Designing a minibinder against a PilT domain protein

The target is a PilT protein domain-containing protein from Halobacteria.

Target sequence: MKLFSDTNVLVAAVTHDTDRSETAVRVLDEFDETHTSVLNPMELRSVLSKKKQFERERVERIEQRVSSRRTVTFPDASDMIEANQLQKKTLLYPMDALVLATANAVDATLVSFDREL

Starting binder sequence: MKKLFLNIYHVISKKKYYIQVESIDELLEFIKDFLKGKSEIYQELKKVSKKDGNKYSSIYIEILDEEDLN

The two are predicted to dock like this:
Amino acid sequence: MKLFSDTNVLVAAVTHDTDRSETAVRVLDEFDETHTSVLNPMELRSVLSKKKQFERERVERIEQRVSSRRTVTFPDASDMIEANQLQKKTLLYPMDALVLATANAVDATLVSFDREL
Amino acid sequence: MKKLFLNIYHVISKKKYYIQVESIDELLEFIKDFLKGKSEIYQELKKVSKKDGNKYSSIYIEILDEEDLN
């Protein structure tokens, strides 16, 4: 039972500032084995620092907590090849295709809020 | 209370299933059953994935609310 979290779920769970925050916390806490890619905490850092204007030390603590509570996967070359194929078939943004390919590689289901395709 | 929806999407076949749930508890129950392989939707999507030559299934779950559907 592997859940793979997208960045927007992580953001909602740590900011507590949207209607989706309760759902995000509940989803991330319900399952024993949660995953994300190394790219997702990197995006989270940018959102917290630039859009939410959190202090650097606070951002570092949040990122560390997020990364330590789940399995963080590094995309490899085969993930990049699969992401290219997925993008050709689906027109996903490259980052989304890579995150999805990374989730597939660890046999996890990607969970996201809202996507515009 | 806003209604919640799940969009379950198989990327390669482009099959979509929309599921309405009435609470976060129902949302979590559905996802739990899906991840355990007990959902009929999961089983159907796994059959489609196997026809694609043993490639990993490209299935993702989108969690939506009423505002997302407008």

All structures and binding changes here are computed predictions, not measurements.

1. Evaluate L to K at position 28 of the binder: better, worse or equivalent? Result: Predicted equivalent. In the first helix, L28 rests against the target's R26, V27 and E30. Lysine keeps those contacts and forms a salt bridge with E30, but brings its positive charge near R26, so the effects may cancel. The starting design remains the template for the next round.

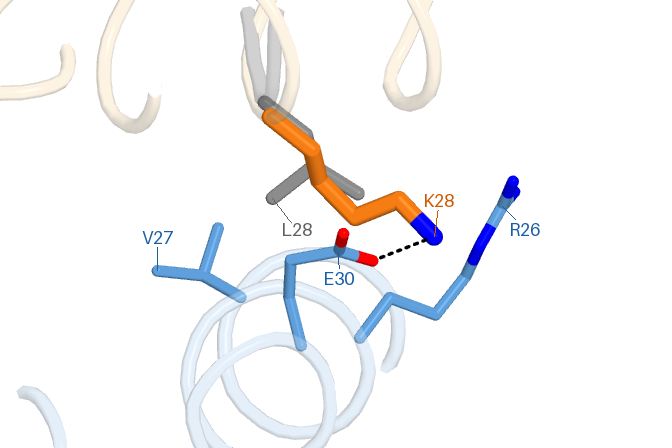
L to K at position 28 beside R26, V27 and E30, with the old side chain gray, the new one orange and target residues blue. Dashes in these pictures mark polar contacts in a single prediction; the description keeps to bonds found in a majority of the models.

2. With N to K at position 54, would the binder lose grip on the target? Result: No, its predicted grip stays the same. Neither side chain makes lasting contact with the target from this loop, so the added charge apparently has no partner. The template stands.

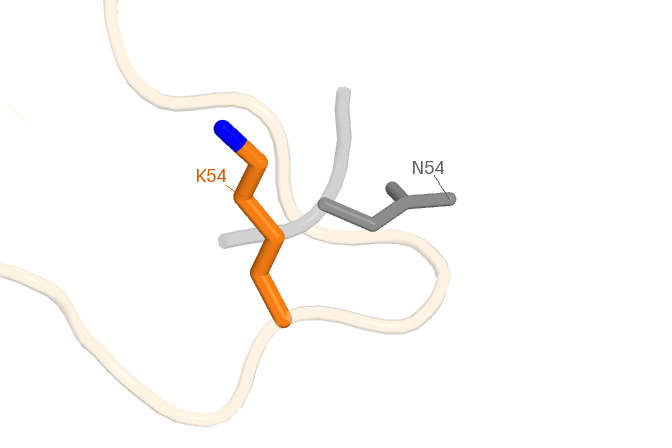
N to K at position 54, with no target residue close enough to draw.

3. Weaker or stronger: the binder with S to N at both positions 57 and 58? Result: Stronger, by prediction. In this loop, N58 keeps serine's hydrogen bond to the target's N104 and adds one through its backbone. N57 only grazes the target's N104 and D107. The extra bonding may explain the gain, though neither mutation is tested alone. Both enter the template.

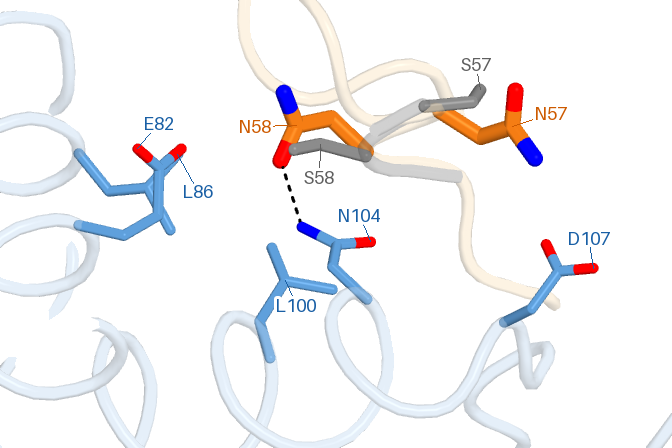
S to N at positions 57 and 58, with target residues including N104 and D107.

4. Is K to F at position 32, with L to V at position 35, worth pursuing for binding? Result: No, it is predicted to bind worse. Both sit in the first helix. F32 still touches the target's F31 but cannot form lysine's salt bridge with E30. The shorter V35 loses the target's L3, F31 and T109, along with a backbone hydrogen bond to M1. Either loss could be responsible, and both mutations are dropped.

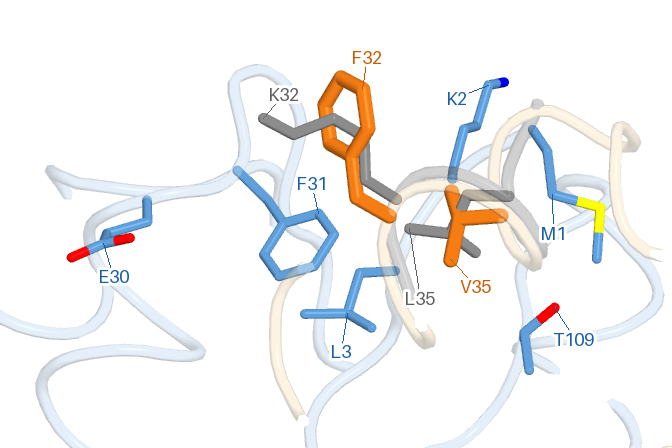
K to F at position 32 and L to V at position 35, near the target's M1, L3, E30 and F31.

5. Is it true that L to F at position 28, with E to Q at position 67, would leave binding unaffected? Result: No, predicted binding drops. The ring at helix position 28 reaches the target's T23 and F31 but leaves E30, while the binder's I24 and L35 lose contacts. In the tail, Q67 removes a negative charge near the target's D19, which should help, so the bulky ring seems the likelier cause. Neither is kept.

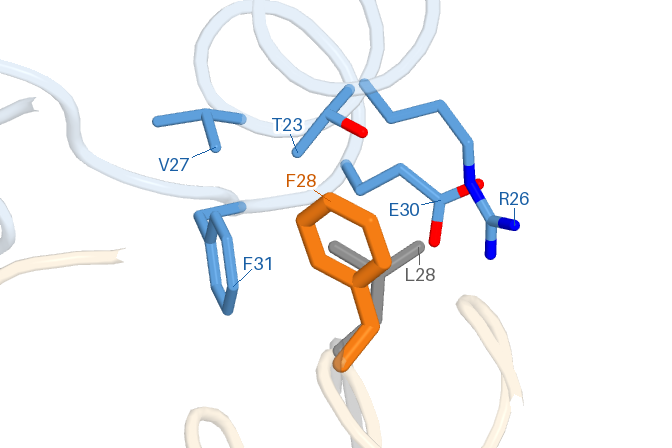
L to F at position 28, among the target's T23, R26, V27, E30 and F31.

6. Evaluate E to A at position 62: better binder, worse binder or equivalent? Result: A better binder, as modelled. On the third strand, E62 lies against the target's D114 and R115, whereas alanine touches only R115. The binder's N7 gains a hydrogen bond to the target's R115 backbone, and V11 and I24 gain contacts. Removing a long acidic side chain beside acidic D114 may let the surfaces settle together. A62 joins the template.

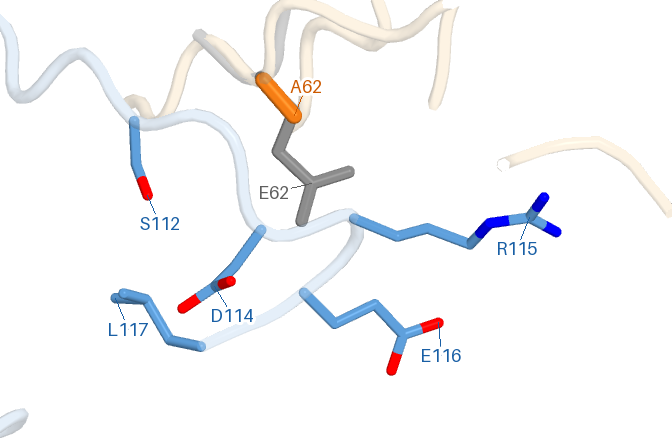
E to A at position 62, near the target's D114 and R115.

7. Would L to K at position 64 cost the binder grip? Result: Yes, its grip is expected to loosen. L64, on the third strand, leans on the target's R115, which lysine hardly reaches. The binder's N7 and Y9 also lose hydrogen bonds to the target's backbone. A positive side chain probably makes a poor neighbor for arginine, and the template keeps L64.

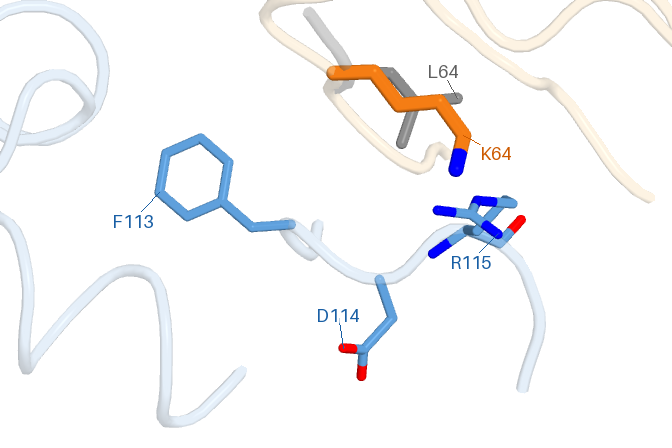
L to K at position 64, by the target's F113, D114 and R115.

8. Weaker or stronger: the binder with L to I at position 35 and I to W at position 63? Result: Much weaker, by prediction. In the helix, I35 loses the target's K2 and L3 and the backbone bond to M1. On the third strand, W63 touches the target's T23 and F113 but gives up V111 and the backbone pairing with S112. Tryptophan may be too large here, though the blame cannot be divided. Both are discarded.

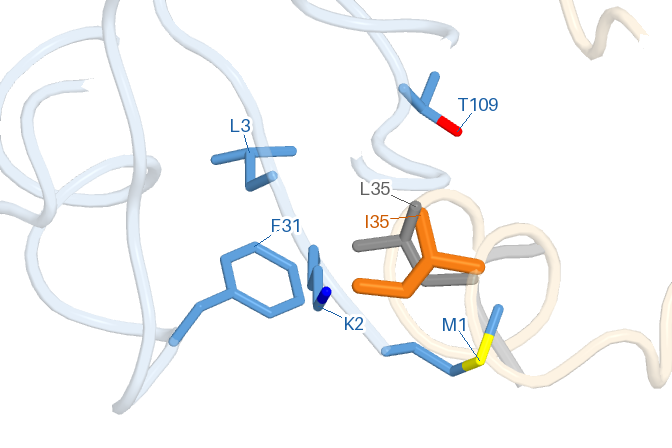
L to I at position 35, near the target's M1, K2, L3 and F31.

9. Is V to L at position 11, with D to Q at position 68, worth pursuing? Result: No, modelled binding is worse. Loop residue V11 touches the target's L92 and L100, while leucine retains only L100. In the tail, neutral Q68 trades a salt bridge with the target's R20 for a hydrogen bond to the F113 backbone. Poorer nonpolar fit and the lost charge pair are both plausible causes. The template is unchanged.

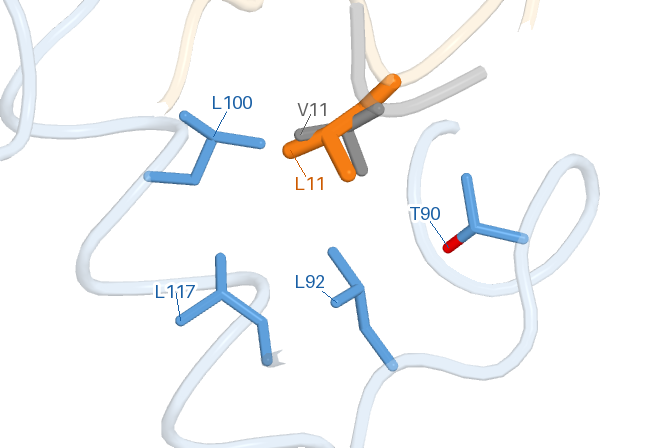
V to L at position 11, near the target's T90, L92, L100 and L117.

10. Is it true that L to I at position 35, with I to R at position 61, would leave binding unaffected? Result: No, predicted binding falls sharply. I35 sheds the same contacts as in round 8. On the third strand, I61 touches the target's T109 and pairs with the backbone of L110 and S112. Arginine loses all of this, and the binder repositions. Broken strand pairing is a likely cause, but I35 may contribute. Neither is carried forward.

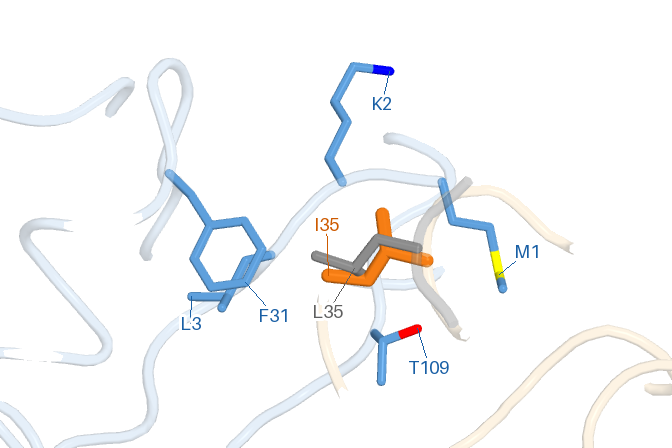
L to I at position 35, with the target's M1, K2, L3, F31 and T109.

11. Evaluate V to F at position 11 with I to W at position 31: better, worse or equivalent? Result: Predicted to be far worse. From its loop, F11 adds contacts with the target's T90 and L117. From the helix, W31 keeps the target's F31 and adds L3 and V111. Yet the binder's N7 and Y9 lose hydrogen bonds, and I12 leaves the target's L86. The larger rings may disturb the surrounding fit. Both are dropped.

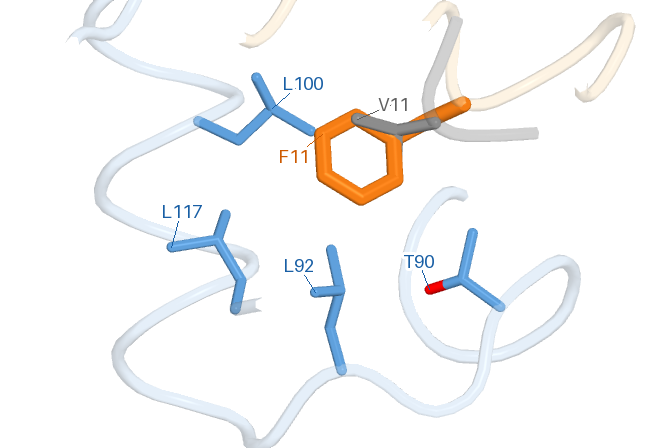
V to F at position 11, among the target's T90, L92, L100 and L117.

12. With Y to K at position 9 and N to G at position 54, would the binder lose grip? Result: No, its computed grip is about the same. On the first strand, Y9's hydrogen bond to the target's L117 backbone gives way to a salt bridge with E116, perhaps an even trade. Glycine in the loop removes only a faint contact with the target's K89. The template stands.

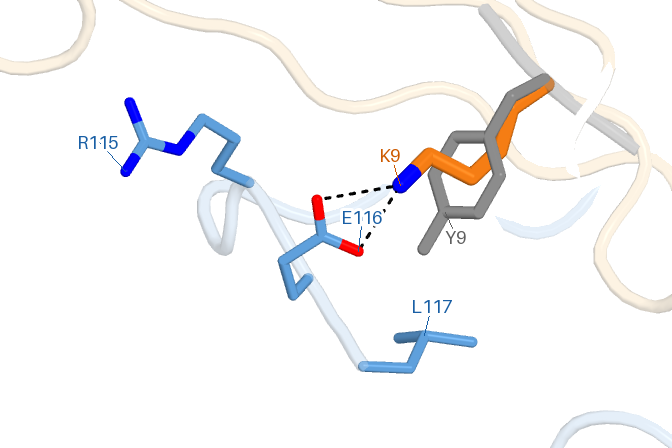
Y to K at position 9, near the target's R115, E116 and L117.

13. Weaker or stronger: the binder with Y to I at position 56 and N to S at position 57? Result: Neither, by prediction. In this loop, I56 abandons tyrosine's contacts with the target's E82 and N104, and S57, like asparagine, only skims the surface. The binder's K55 gains a salt bridge with the target's D107, which may compensate. Neither mutation is adopted.

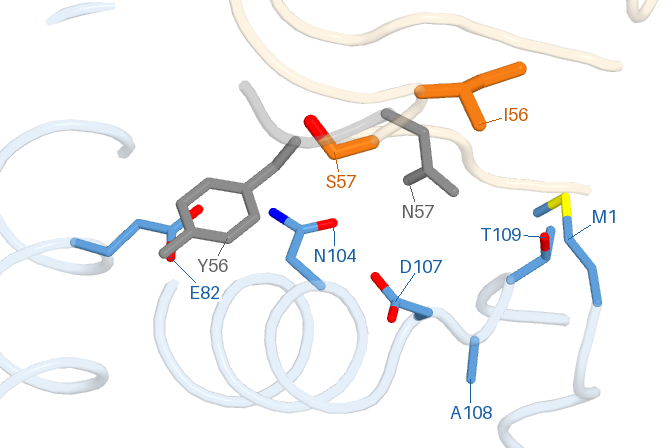
Y to I at position 56 and N to S at position 57, near the target's M1, E82, N104 and D107.

14. Is A to L at position 62 worth pursuing for binding? Result: No, it is expected to bind worse. The binder changes position: L62 leaves the target's R115, meets T109 and V111, and pairs with the backbone of L110 and S112, as I61 does in the template. This suggests the third strand slips out of register. Together with round 6, it points to a preference for a small side chain, and A62 stays.

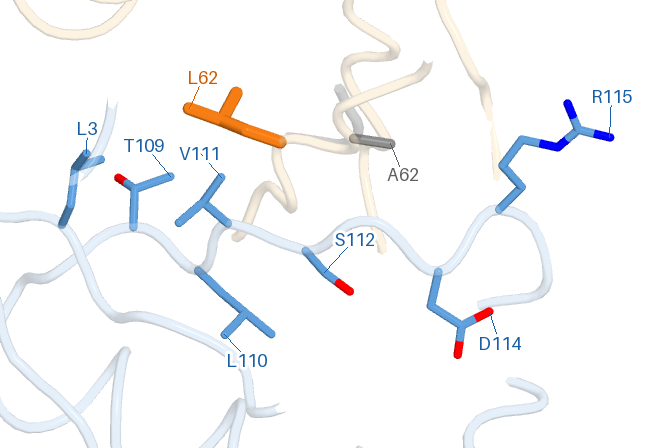
A to L at position 62, along the target's T109 to S112, with D114 and R115.

15. Is it true that L to I at position 69 would leave binding unaffected? Result: Yes, it is essentially unaffected in the prediction. This tail leucine only brushes the target's R115, and isoleucine makes no lasting contact, so there is probably little to lose. The template keeps L69.

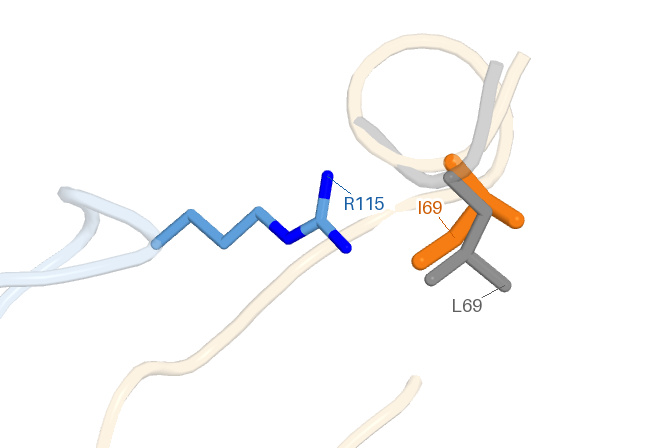
L to I at position 69, near the target's R115.

16. Evaluate K to A at position 16 with Y to L at position 18: better, worse or equivalent? Result: A better binder, as computed. Both lie on the second strand, where K16 grazes the target's E116 and Y18 stays clear, as do both replacements. The binder's I63 gains contact with the target's T23, while N7 loses its bond to the R115 backbone. These contacts do not readily explain the gain. Both mutations enter the template.

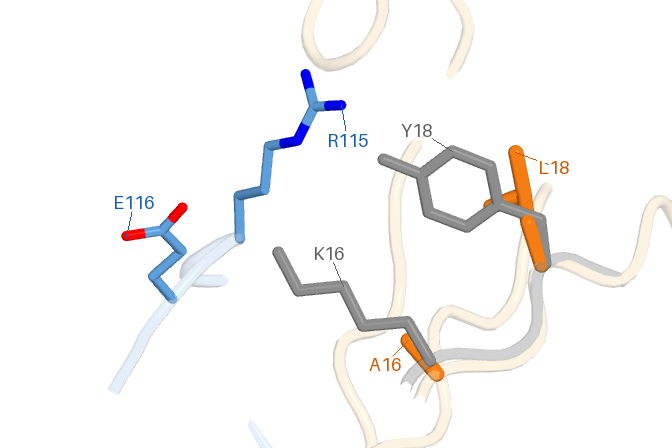
K to A at position 16 and Y to L at position 18, with the target's R115 and E116.

17. With N to H at position 54 and Y to F at position 56, would the binder lose grip? Result: No, its predicted grip holds about steady. In the loop, H54 remains marginal near the target's K89. F56, lacking tyrosine's hydroxyl, moves from the target's E82 and N104 to M1. The binder's N57 loses a hydrogen bond to the target's D107, while I59 gains one with the L110 backbone, possibly balancing it. The template stands.

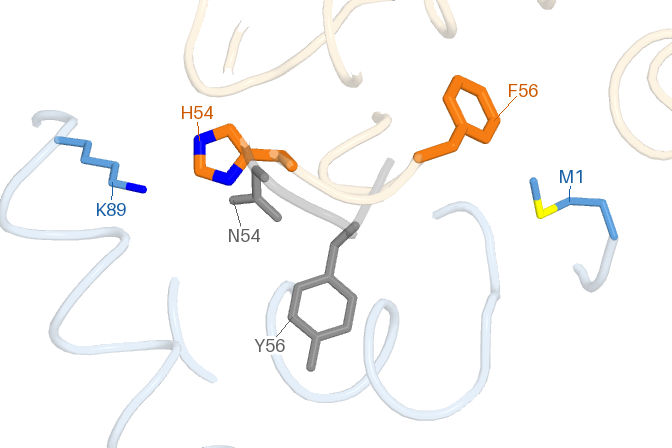
N to H at position 54 and Y to F at position 56, near the target's M1 and K89, with the old binder overlaid on the new pose.

18. Weaker or stronger: the binder with N to E at position 7 and Y to F at position 56? Result: Neither, as modelled. On the first strand, E7 turns a slight touch with the target's R115 into a salt bridge. F56 again moves to the target's M1, and the binder's V11 loses the target's L92. The new charge pair apparently brings no net benefit in this combination. Neither mutation is kept.

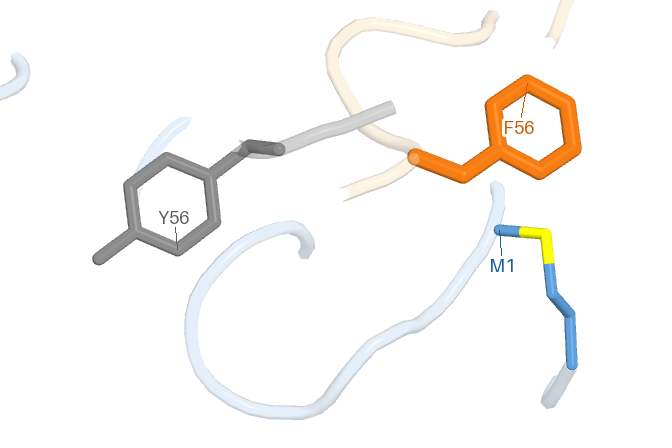
Y to F at position 56, by the target's M1, with the old binder overlaid on the new pose.

The best design is the template from round 16, with a confidently modelled interface and far better predicted binding than the start. It carries K to A at position 16, Y to L at 18, S to N at 57 and 58, and E to A at 62.

Final binder sequence: MKKLFLNIYHVISKKAYLIQVESIDELLEFIKDFLKGKSEIYQELKKVSKKDGNKYNNIYIAILDEEDLN

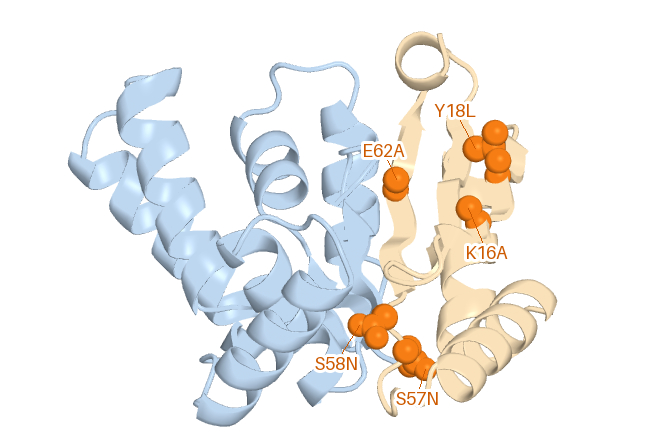
The final complex, with the target pale blue, the binder pale orange and the mutated side chains as orange spheres.

What does this target want from a binder? The predictions favor a strand paired with the target's L110 and S112, with isoleucine at binder positions 61 and 63, small alanine at 62, and leucine at 64 against the target's R115. They also favor a helix whose aliphatic I24, L28, I31 and L35 cover the target's T23, V27, F31 and N-terminus, with binder V11 against the target's L92 and L100. Around these, the favored polar contacts join binder D25, K32 and D68 to target R26, E30 and R20, and binder N58 to target N104.

Binder positions 54, 56 and 69 appear tolerant. The predictions argue against leucine or glutamate at 62 and lysine at 64. Variants with larger side chains at 11, 31 or 63, a ring at 28, arginine at 61, a β-branched residue at 35, or no charge at 32 or 68 also fare worse, though each of those changes comes paired with another mutation.